# Side-chain swaps in a minibinder against a DUF805 protein

The target is a DUF805 domain-containing protein from Sphingomonadaceae.

Target sequence: MDVGEVLFAYRGRVGRLPFVATIAASWVLLFASRYDIRFVHFLAGLSQPALLGSMAMAAWIASAVMVKRLHDVGWSGLNTIWIALLALLGDPLDTSAPLLMGTAAVSIFAQLWLCIEPGARRANRFGNAAPLGG

Starting binder: SEDEKKLKALAKEFEKVSFIIFYLFMAILNAGIGSGLGKKLIKILEKEIKKHEKIFKEMQKIIKKLQ

A model of the two together, with the target as the first chain:
Amino acid sequence: MDVGEVLFAYRGRVGRLPFVATIAASWVLLFASRYDIRFVHFLAGLSQPALLGSMAMAAWIASAVMVKRLHDVGWSGLNTIWIALLALLGDPLDTSAPLLMGTAAVSIFAQLWLCIEPGARRANRFGNAAPLGG
Amino acid sequence: SEDEKKLKALAKEFEKVSFIIFYLFMAILNAGIGSGLGKKLIKILEKEIKKHEKIFKEMQKIIKKLQ
């Protein structure tokens, strides 16, 4: 499976290592864009269309990798919808808003489970076992 | 400072709107541009893009003020 297929394709399965790498990068960017004032100043210096395009590209990569990670454990890629929305709309660091913390925590636990859970060892309805041991 | 606080709040909202725009775009592609649902989603997308631009301009105003 080439890099283009790992990052952008929705078919197939992806193992734990590409998923962990993608999710860690996404969390770093999310936290920097929300909480790092220096990074916010940097972003505001870019054009609005460029920021929208960058965010769309990041969301595309994250969703494609998550869909394939779900496929690797035998689950429907549709679960990406609720996992991603709860992560986006929640706020794990806002101690004044317990509902937002809980919302984010549910998504974070699902993502942690996907980081740990071994993939199906055999071919499943979504494809062959991921190359890096699922 | 109050301006830095406001800037962080705007950045949080900007990020949220950016991802909502992506999910709307994906939903429109799945529903079909010509479908009734697709046309409704396109109107919502236009609203979110305008909101995105408004937030970005507010962020830039605060950053110029802080310079």

Every structure and every effect on binding described here is a computational prediction, not a measurement.

## Trial 1

Binder K16 only brushes target L88 and L89, while binder F22 rests on target A56, A59 and W60. What does K16→F/F22→D do to affinity?

It lowers predicted affinity, so the starting binder remains the template, meaning the best design so far. The variant cannot be placed reliably on the target. One likely cost is putting a charged aspartate against a nonpolar patch.

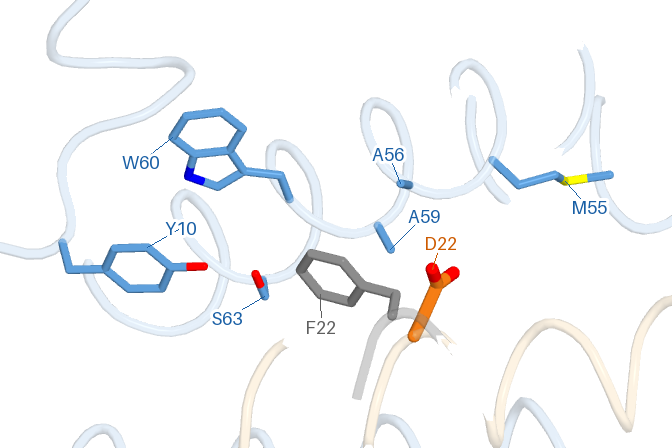
F22→D overlaid on the template's pose near target A56, A59 and W60, with the old side chain gray, the new one orange and target residues blue. The close-ups each come from a single predicted structure, whose polar contacts are dashed; the text goes by what most predictions agree on, which may be fewer bonds.

## Trial 2

Binder L7 lies against target I37 and V40, and binder F14 against target L51. Imagine a binder differing from the template only by L7→W/F14→H. How would its affinity compare?

Its predicted affinity is much higher, and it becomes the template. W7 sits on target V40, while H14 grazes target S33 and L51. The binder shifts: its F19 trades target A59 and L88 for A87, its I21 reaches target M55, and its F22 reaches target A58. Binder K12 loses its salt bridge to target D91. The new side chains' own contacts hardly explain the gain, which may come from reseating the first helix.

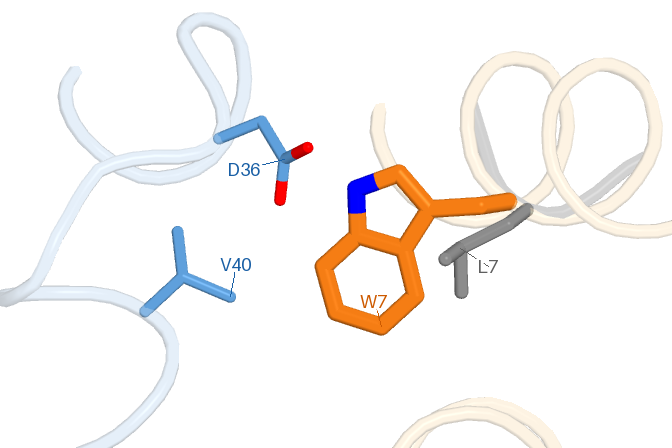
L7→W beside target D36 and V40, with the earlier binder overlaid on the variant's pose.

## Trial 3

In the binder's first helix, F19 now touches target F31 and A87, F22 meets target S26, L30, A58, A59 and A62, and L24 leans on target L88. Weaker or stronger: the binder with F19→D/F22→Y/L24→Y?

Much weaker, by prediction. No dependable pose emerges, so the new contacts are unknown. Burying a carboxylate at 19 or a hydroxyl at 22 in largely nonpolar surroundings could be costly.

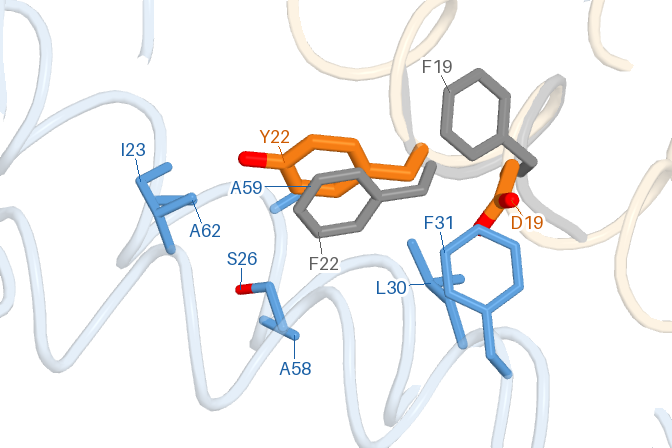
F22→Y and F19→D overlaid on the template's pose near target L30, F31, A58 and A59.

## Trial 4

Binder E15 touches target F31 and forms a salt bridge with R34. On the binder's second helix, L37 skims target I81 and L85, and F56 nestles among target L43, A44, L46, Q48 and L51. Is E15→D/L37→I/F56→S worth pursuing?

No, it is predicted to bind far worse. D15 keeps the salt bridge and hydrogen-bonds to target S33, while I37 has no lasting contact. S56 hydrogen-bonds to target Q48 but gives up the ring's packing, probably the main cost. Binder F19 also leaves target A87, and binder Q60 loses its hydrogen bond to the backbone of target L46.

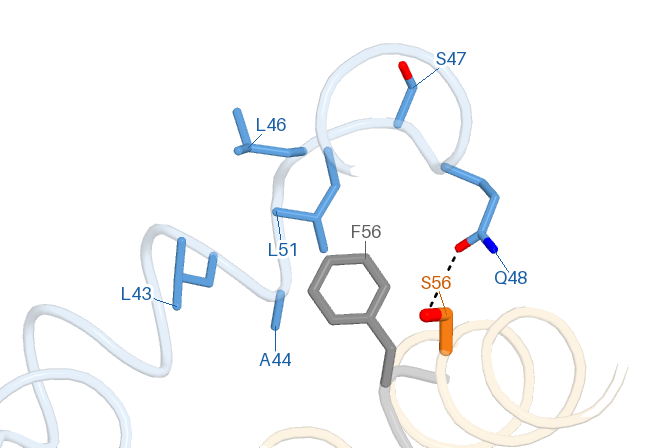
F56→S among target L43, A44, L46, Q48 and L51.

## Trial 5

Binder I20 scarcely reaches target L88, whereas binder F22 fits against target S26, L30, A58, A59 and A62. What does I20→S/F22→R do to affinity?

It lowers the computed affinity. S20 stays at the fringe of target L88, and R22 lies on target M55 instead of the ring's patch. Arginine's charged tip probably suits that alanine-rich surface poorly.

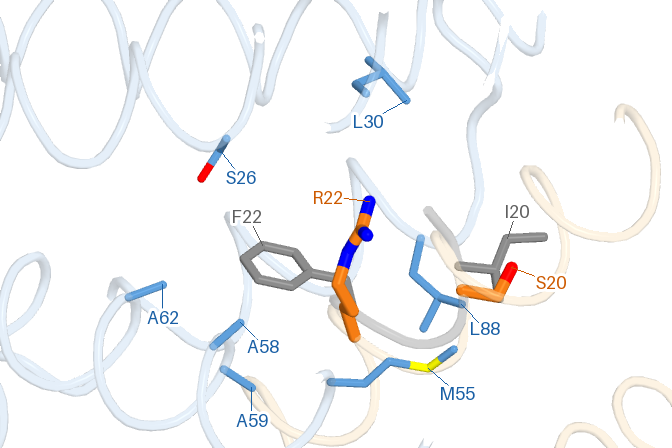
F22→R and I20→S with target M55, A58, A59 and L88.

## Trial 6

Binder F19 contacts target F31 and A87, binder F22 covers the patch around target A59, and binder L24 touches target L88. Suppose only F19→W/F22→G/L24→A changes. How would affinity compare with the template's?

It is predicted to be far lower. In a shifted pose, W19 lies across target M55, A58, A59 and L88, G22 makes only glancing contact, and A24 has no steady partner. Binder K12 gains salt bridges to target D91 and D94, but binder I21 and F25 lose target M55, and binder Y23 loses target A87. Glycine removes the ring and tends to destabilize helices, which may outweigh the new charge pairs.

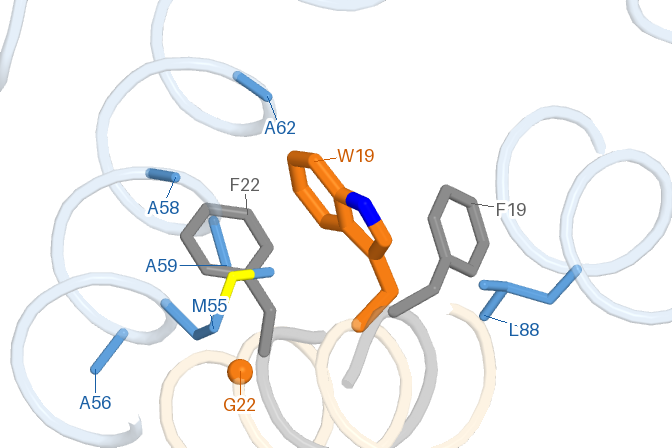
F19→W and F22→G near target M55, A59 and L88, with the template overlaid on the variant's pose.

## Trial 7

Binder L24 rests on target L88, and binder F56 on target L43, A44, L46, Q48 and L51. Weaker or stronger: the binder with L24→M/F56→Y?

Neither: predicted affinity is about the same, and the template stays. M24 still touches target L88. Y56 lies against target L43, Q48 and L51 and hydrogen-bonds to the backbone of L43 and L46. Both swaps seem to preserve enough packing, with no evident net benefit from the added bonds.

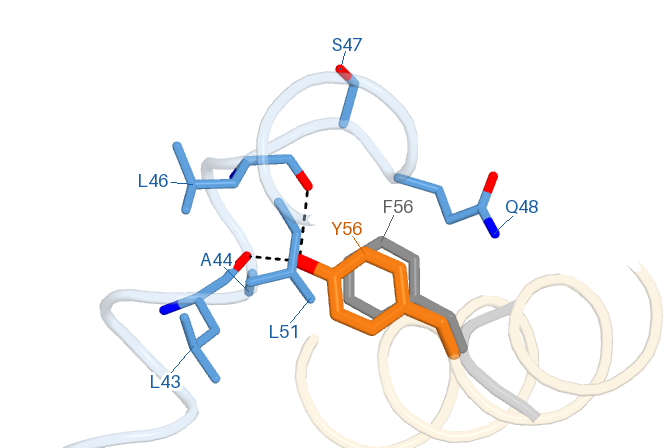
F56→Y beside target L43, L46, Q48 and L51.

## Trial 8

Binder Y23 hydrogen-bonds to target W27 and Q111 and lies on A84, A87 and L88. Binder F56 occupies the site lined by target L43, L46 and L51. Is Y23→L/F56→Q worth pursuing?

No, its modelled binding is far worse. L23 touches target A84, L85 and L88, while Q56 hydrogen-bonds to the backbone of target L43, A44 and L46 but packs only against A44. Binder M59 gains target A44, yet binder F19, M26 and L41 lose target A87, M66 and L85, respectively. Hydrogen bonds may be a poor substitute for a ring at 56, though the swap at 23 could contribute.

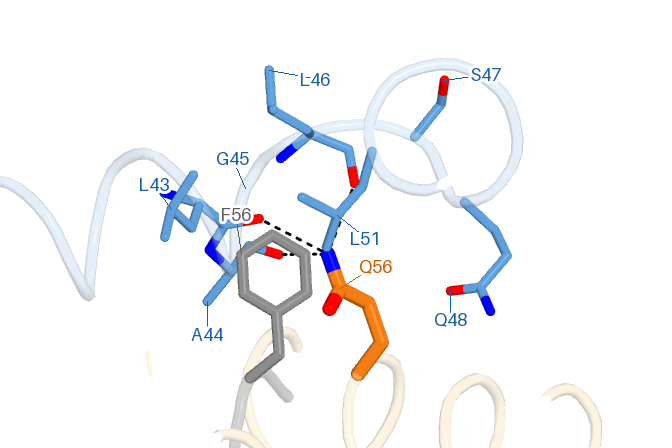
F56→Q with target L43, A44, L46 and L51.

## Trial 9

Binder L24 touches target L88, and its neighbor F25 spans target M55, A56 and A59. What does L24→K/F25→L do to affinity?

It sharply lowers predicted affinity. K24 still reaches target L88, but L25 retains only target A56, and binder F19 loses target A87. Reduced coverage at 25 and a charge beside a target leucine are both plausible causes.

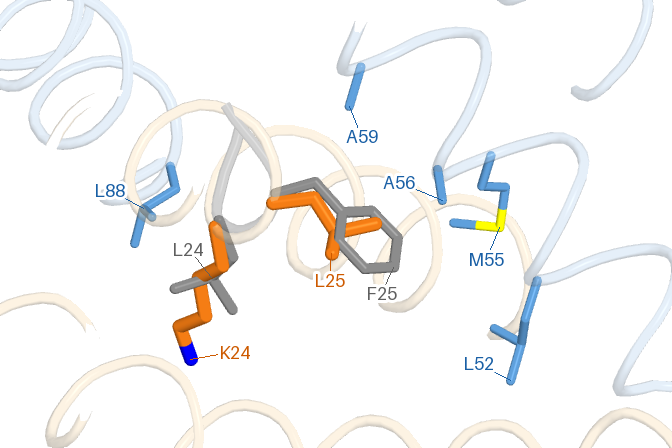
F25→L and L24→K near target M55, A56, A59 and L88.

## Trial 10

Binder E15 touches target F31 and pairs with R34, while binder F25 covers target M55, A56 and A59. Picture the template with only E15→D/F25→M changed. How would its affinity compare?

The predicted affinity is comparable, and the swaps are not carried forward. D15 keeps the salt bridge to target R34 and hydrogen-bonds to S33. M25 holds target M55 and A56, so flexible methionine seems an adequate stand-in. That E15→D is tolerated here also points toward F56→S as the trouble in trial 4.

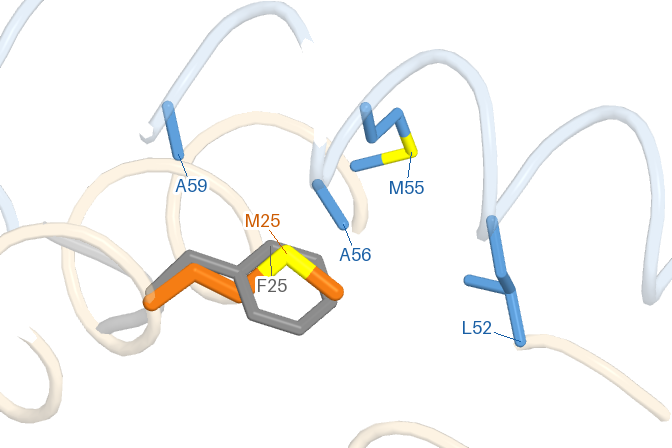
F25→M against target M55, A56 and A59.

## Trial 11

Binder F22 sits on target S26, L30, A58, A59 and A62, and binder A27 on target L85. Weaker or stronger: the binder with F22→D/A27→S?

Far weaker, in the prediction. D22 touches target M55 and A59, and S27 has no persistent contact. The pose moves: binder F19, Y23 and H52 gain target L88, L85 and L52, respectively, but binder I21 leaves target L52 and M55, and binder Y23 leaves target A87. As in trial 1, aspartate probably fits this nonpolar face badly.

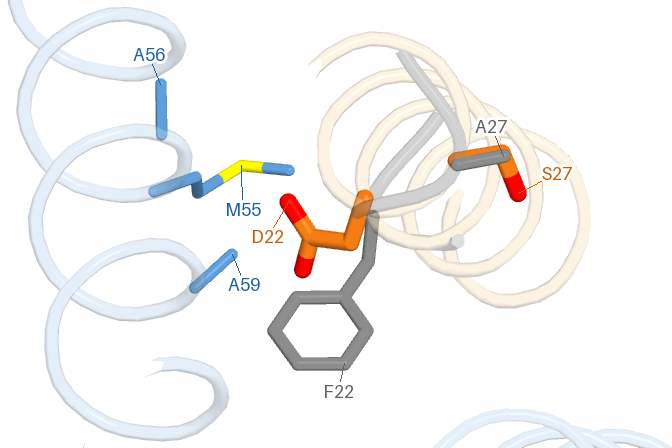
F22→D and A27→S with target M55, A56 and A59, the template overlaid on the variant's pose.

## Trial 12

Binder E15 meets target F31 and forms a salt bridge with R34. Binder Y23 hydrogen-bonds to target W27 and Q111 while resting on A84, A87 and L88, and binder L29 touches target W60. Is E15→A/Y23→N/L29→F worth pursuing?

Yes, it is predicted to bind better and becomes the template. A15 touches target R34, N23 keeps target A84 and L88, and F29 spreads over target A56, A59 and W60. Binder K12 gains contact with target R34, and binder F19 with target W27. Broader nonpolar packing may outweigh the lost salt bridge and hydrogen bonds, although no single swap can be credited.

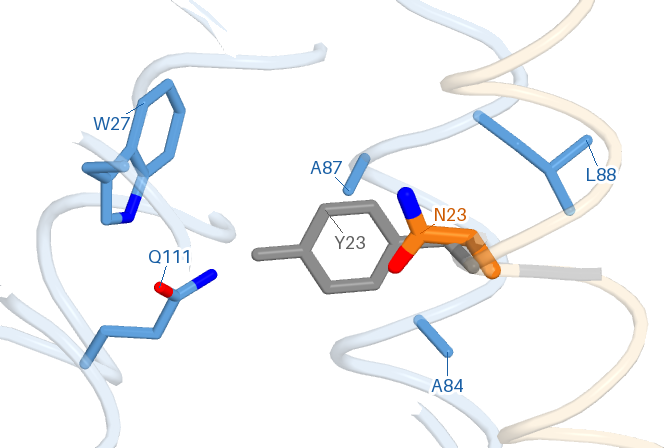
Y23→N among target W27, A84, A87, L88 and Q111.

## Trial 13

Binder K16 forms a salt bridge with target D91, and binder N23 lies against target A84 and L88. What does K16→L/N23→D do to affinity?

It greatly lowers the expected affinity. L16 settles on target L88 and L89, while D23 has no stable contact. As the binder shifts, its W7 and K8 gain contacts along target S33 to Y35, but W7 loses target H41, and binder A15 loses target R34. The broken salt bridge, the new charge facing a nonpolar surface, or both may be responsible.

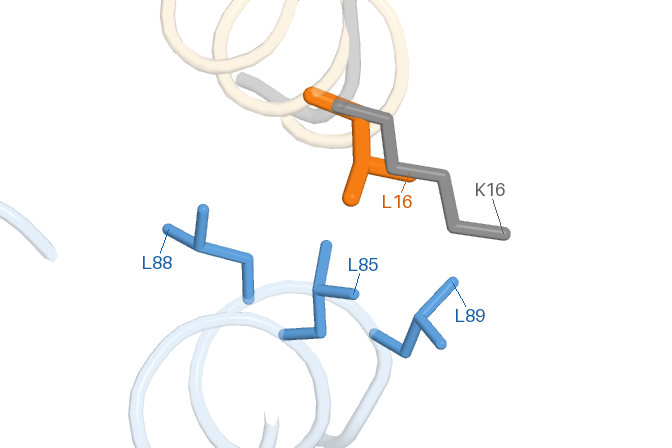
K16→L near target L85, L88 and L89, with the template overlaid on the variant's pose.

## Trial 14

Binder N23 touches target A84 and L88, binder F29 covers target A56, A59 and W60, and binder F56 fills the site around target L43 and L51. Imagine changing only N23→L/F29→L/F56→Q. How would affinity compare?

It is computed to be lower than the template's. L23 adds target A87, which binder F19 loses, and L29 gives up target A56. Q56 again exchanges most of the ring's packing for backbone hydrogen bonds, while binder I49 loses its backbone bond to target Q48. Removing the aromatic rings is a plausible cause.

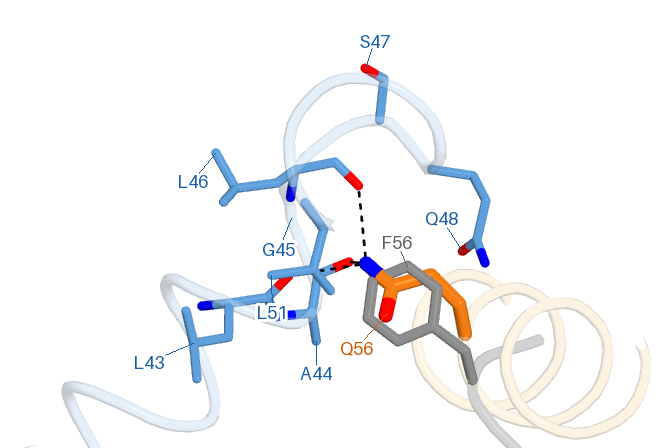
F56→Q beside target L43, A44, L46 and Q48.

## Trial 15

Binder N23 meets target A84 and L88, binder N30 meets target T80 and I81, and binder A31 just grazes I81. Weaker or stronger: the binder with N23→F/N30→H/A31→W?

Weaker, as modelled. F23 contacts target A84, L85 and L88, and both H30 and W31 reach target L78 and I81. Binder M26 gains target A84, but binder K16 loses its salt bridge to target D91, and binder F19 loses target W27 and P92. The added bulk may disturb the fit farther along the helix.

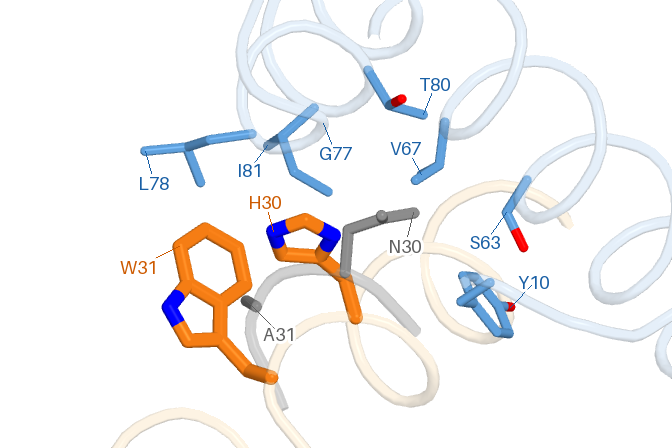
N30→H and A31→W near target L78, T80 and I81.

## Trial 16

Binder F19 is tucked against target W27, L30, A87 and P92, and binder A27 against target L85. Is F19→R/A27→D worth pursuing?

No, predicted binding is far worse. The pose is too uncertain to assign contacts, but both swaps put charges at nonpolar sites, where shedding water is probably costly.

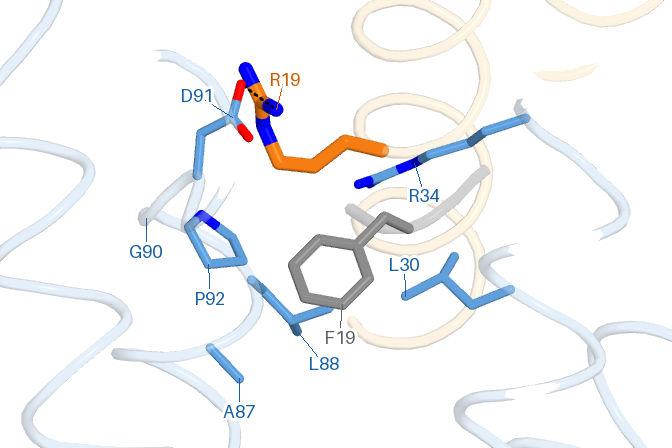
F19→R overlaid on the template's pose near target L30, R34, A87 and P92.

## What the target wants from a binder

The best design comes from trial 12 and carries L7→W/F14→H/E15→A/Y23→N/L29→F. It is predicted to bind far better than the starting binder, with a confidently modelled interface.

Final binder: SEDEKKWKALAKEHAKVSFIIFNLFMAIFNAGIGSGLGKKLIKILEKEIKKHEKIFKEMQKIIKKLQ

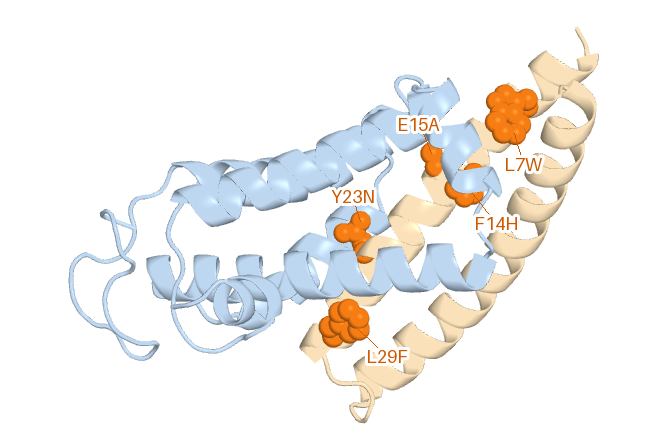
The final complex, with the target pale blue, the binder pale orange and side chains that differ from the start as orange spheres.

Every trial combines swaps, so preferences at single positions are inferences. The predictions favor a largely nonpolar first helix, with binder F19 against target W27, L30, A87 and P92, and binder F22, F25, M26 and F29 along the target helix from M55 to M66. Methionine appears acceptable at binder position 25, but every variant replacing F19 or F22 fares worse, even with another aromatic residue. Binder W7 and H14 are favored as a pair, and A15, N23 and F29 as a group.

On the binder's second helix, the predictions favor phenylalanine or tyrosine at 56, against target L43, Q48 and L51, over serine or glutamine. The salt bridge from binder K16 to target D91 may be worth keeping, whereas the one to target R34 appears dispensable. The predictions argue against charges at binder positions 19, 22, 23, 24 and 27, and against enlarging 23, 30 and 31 together.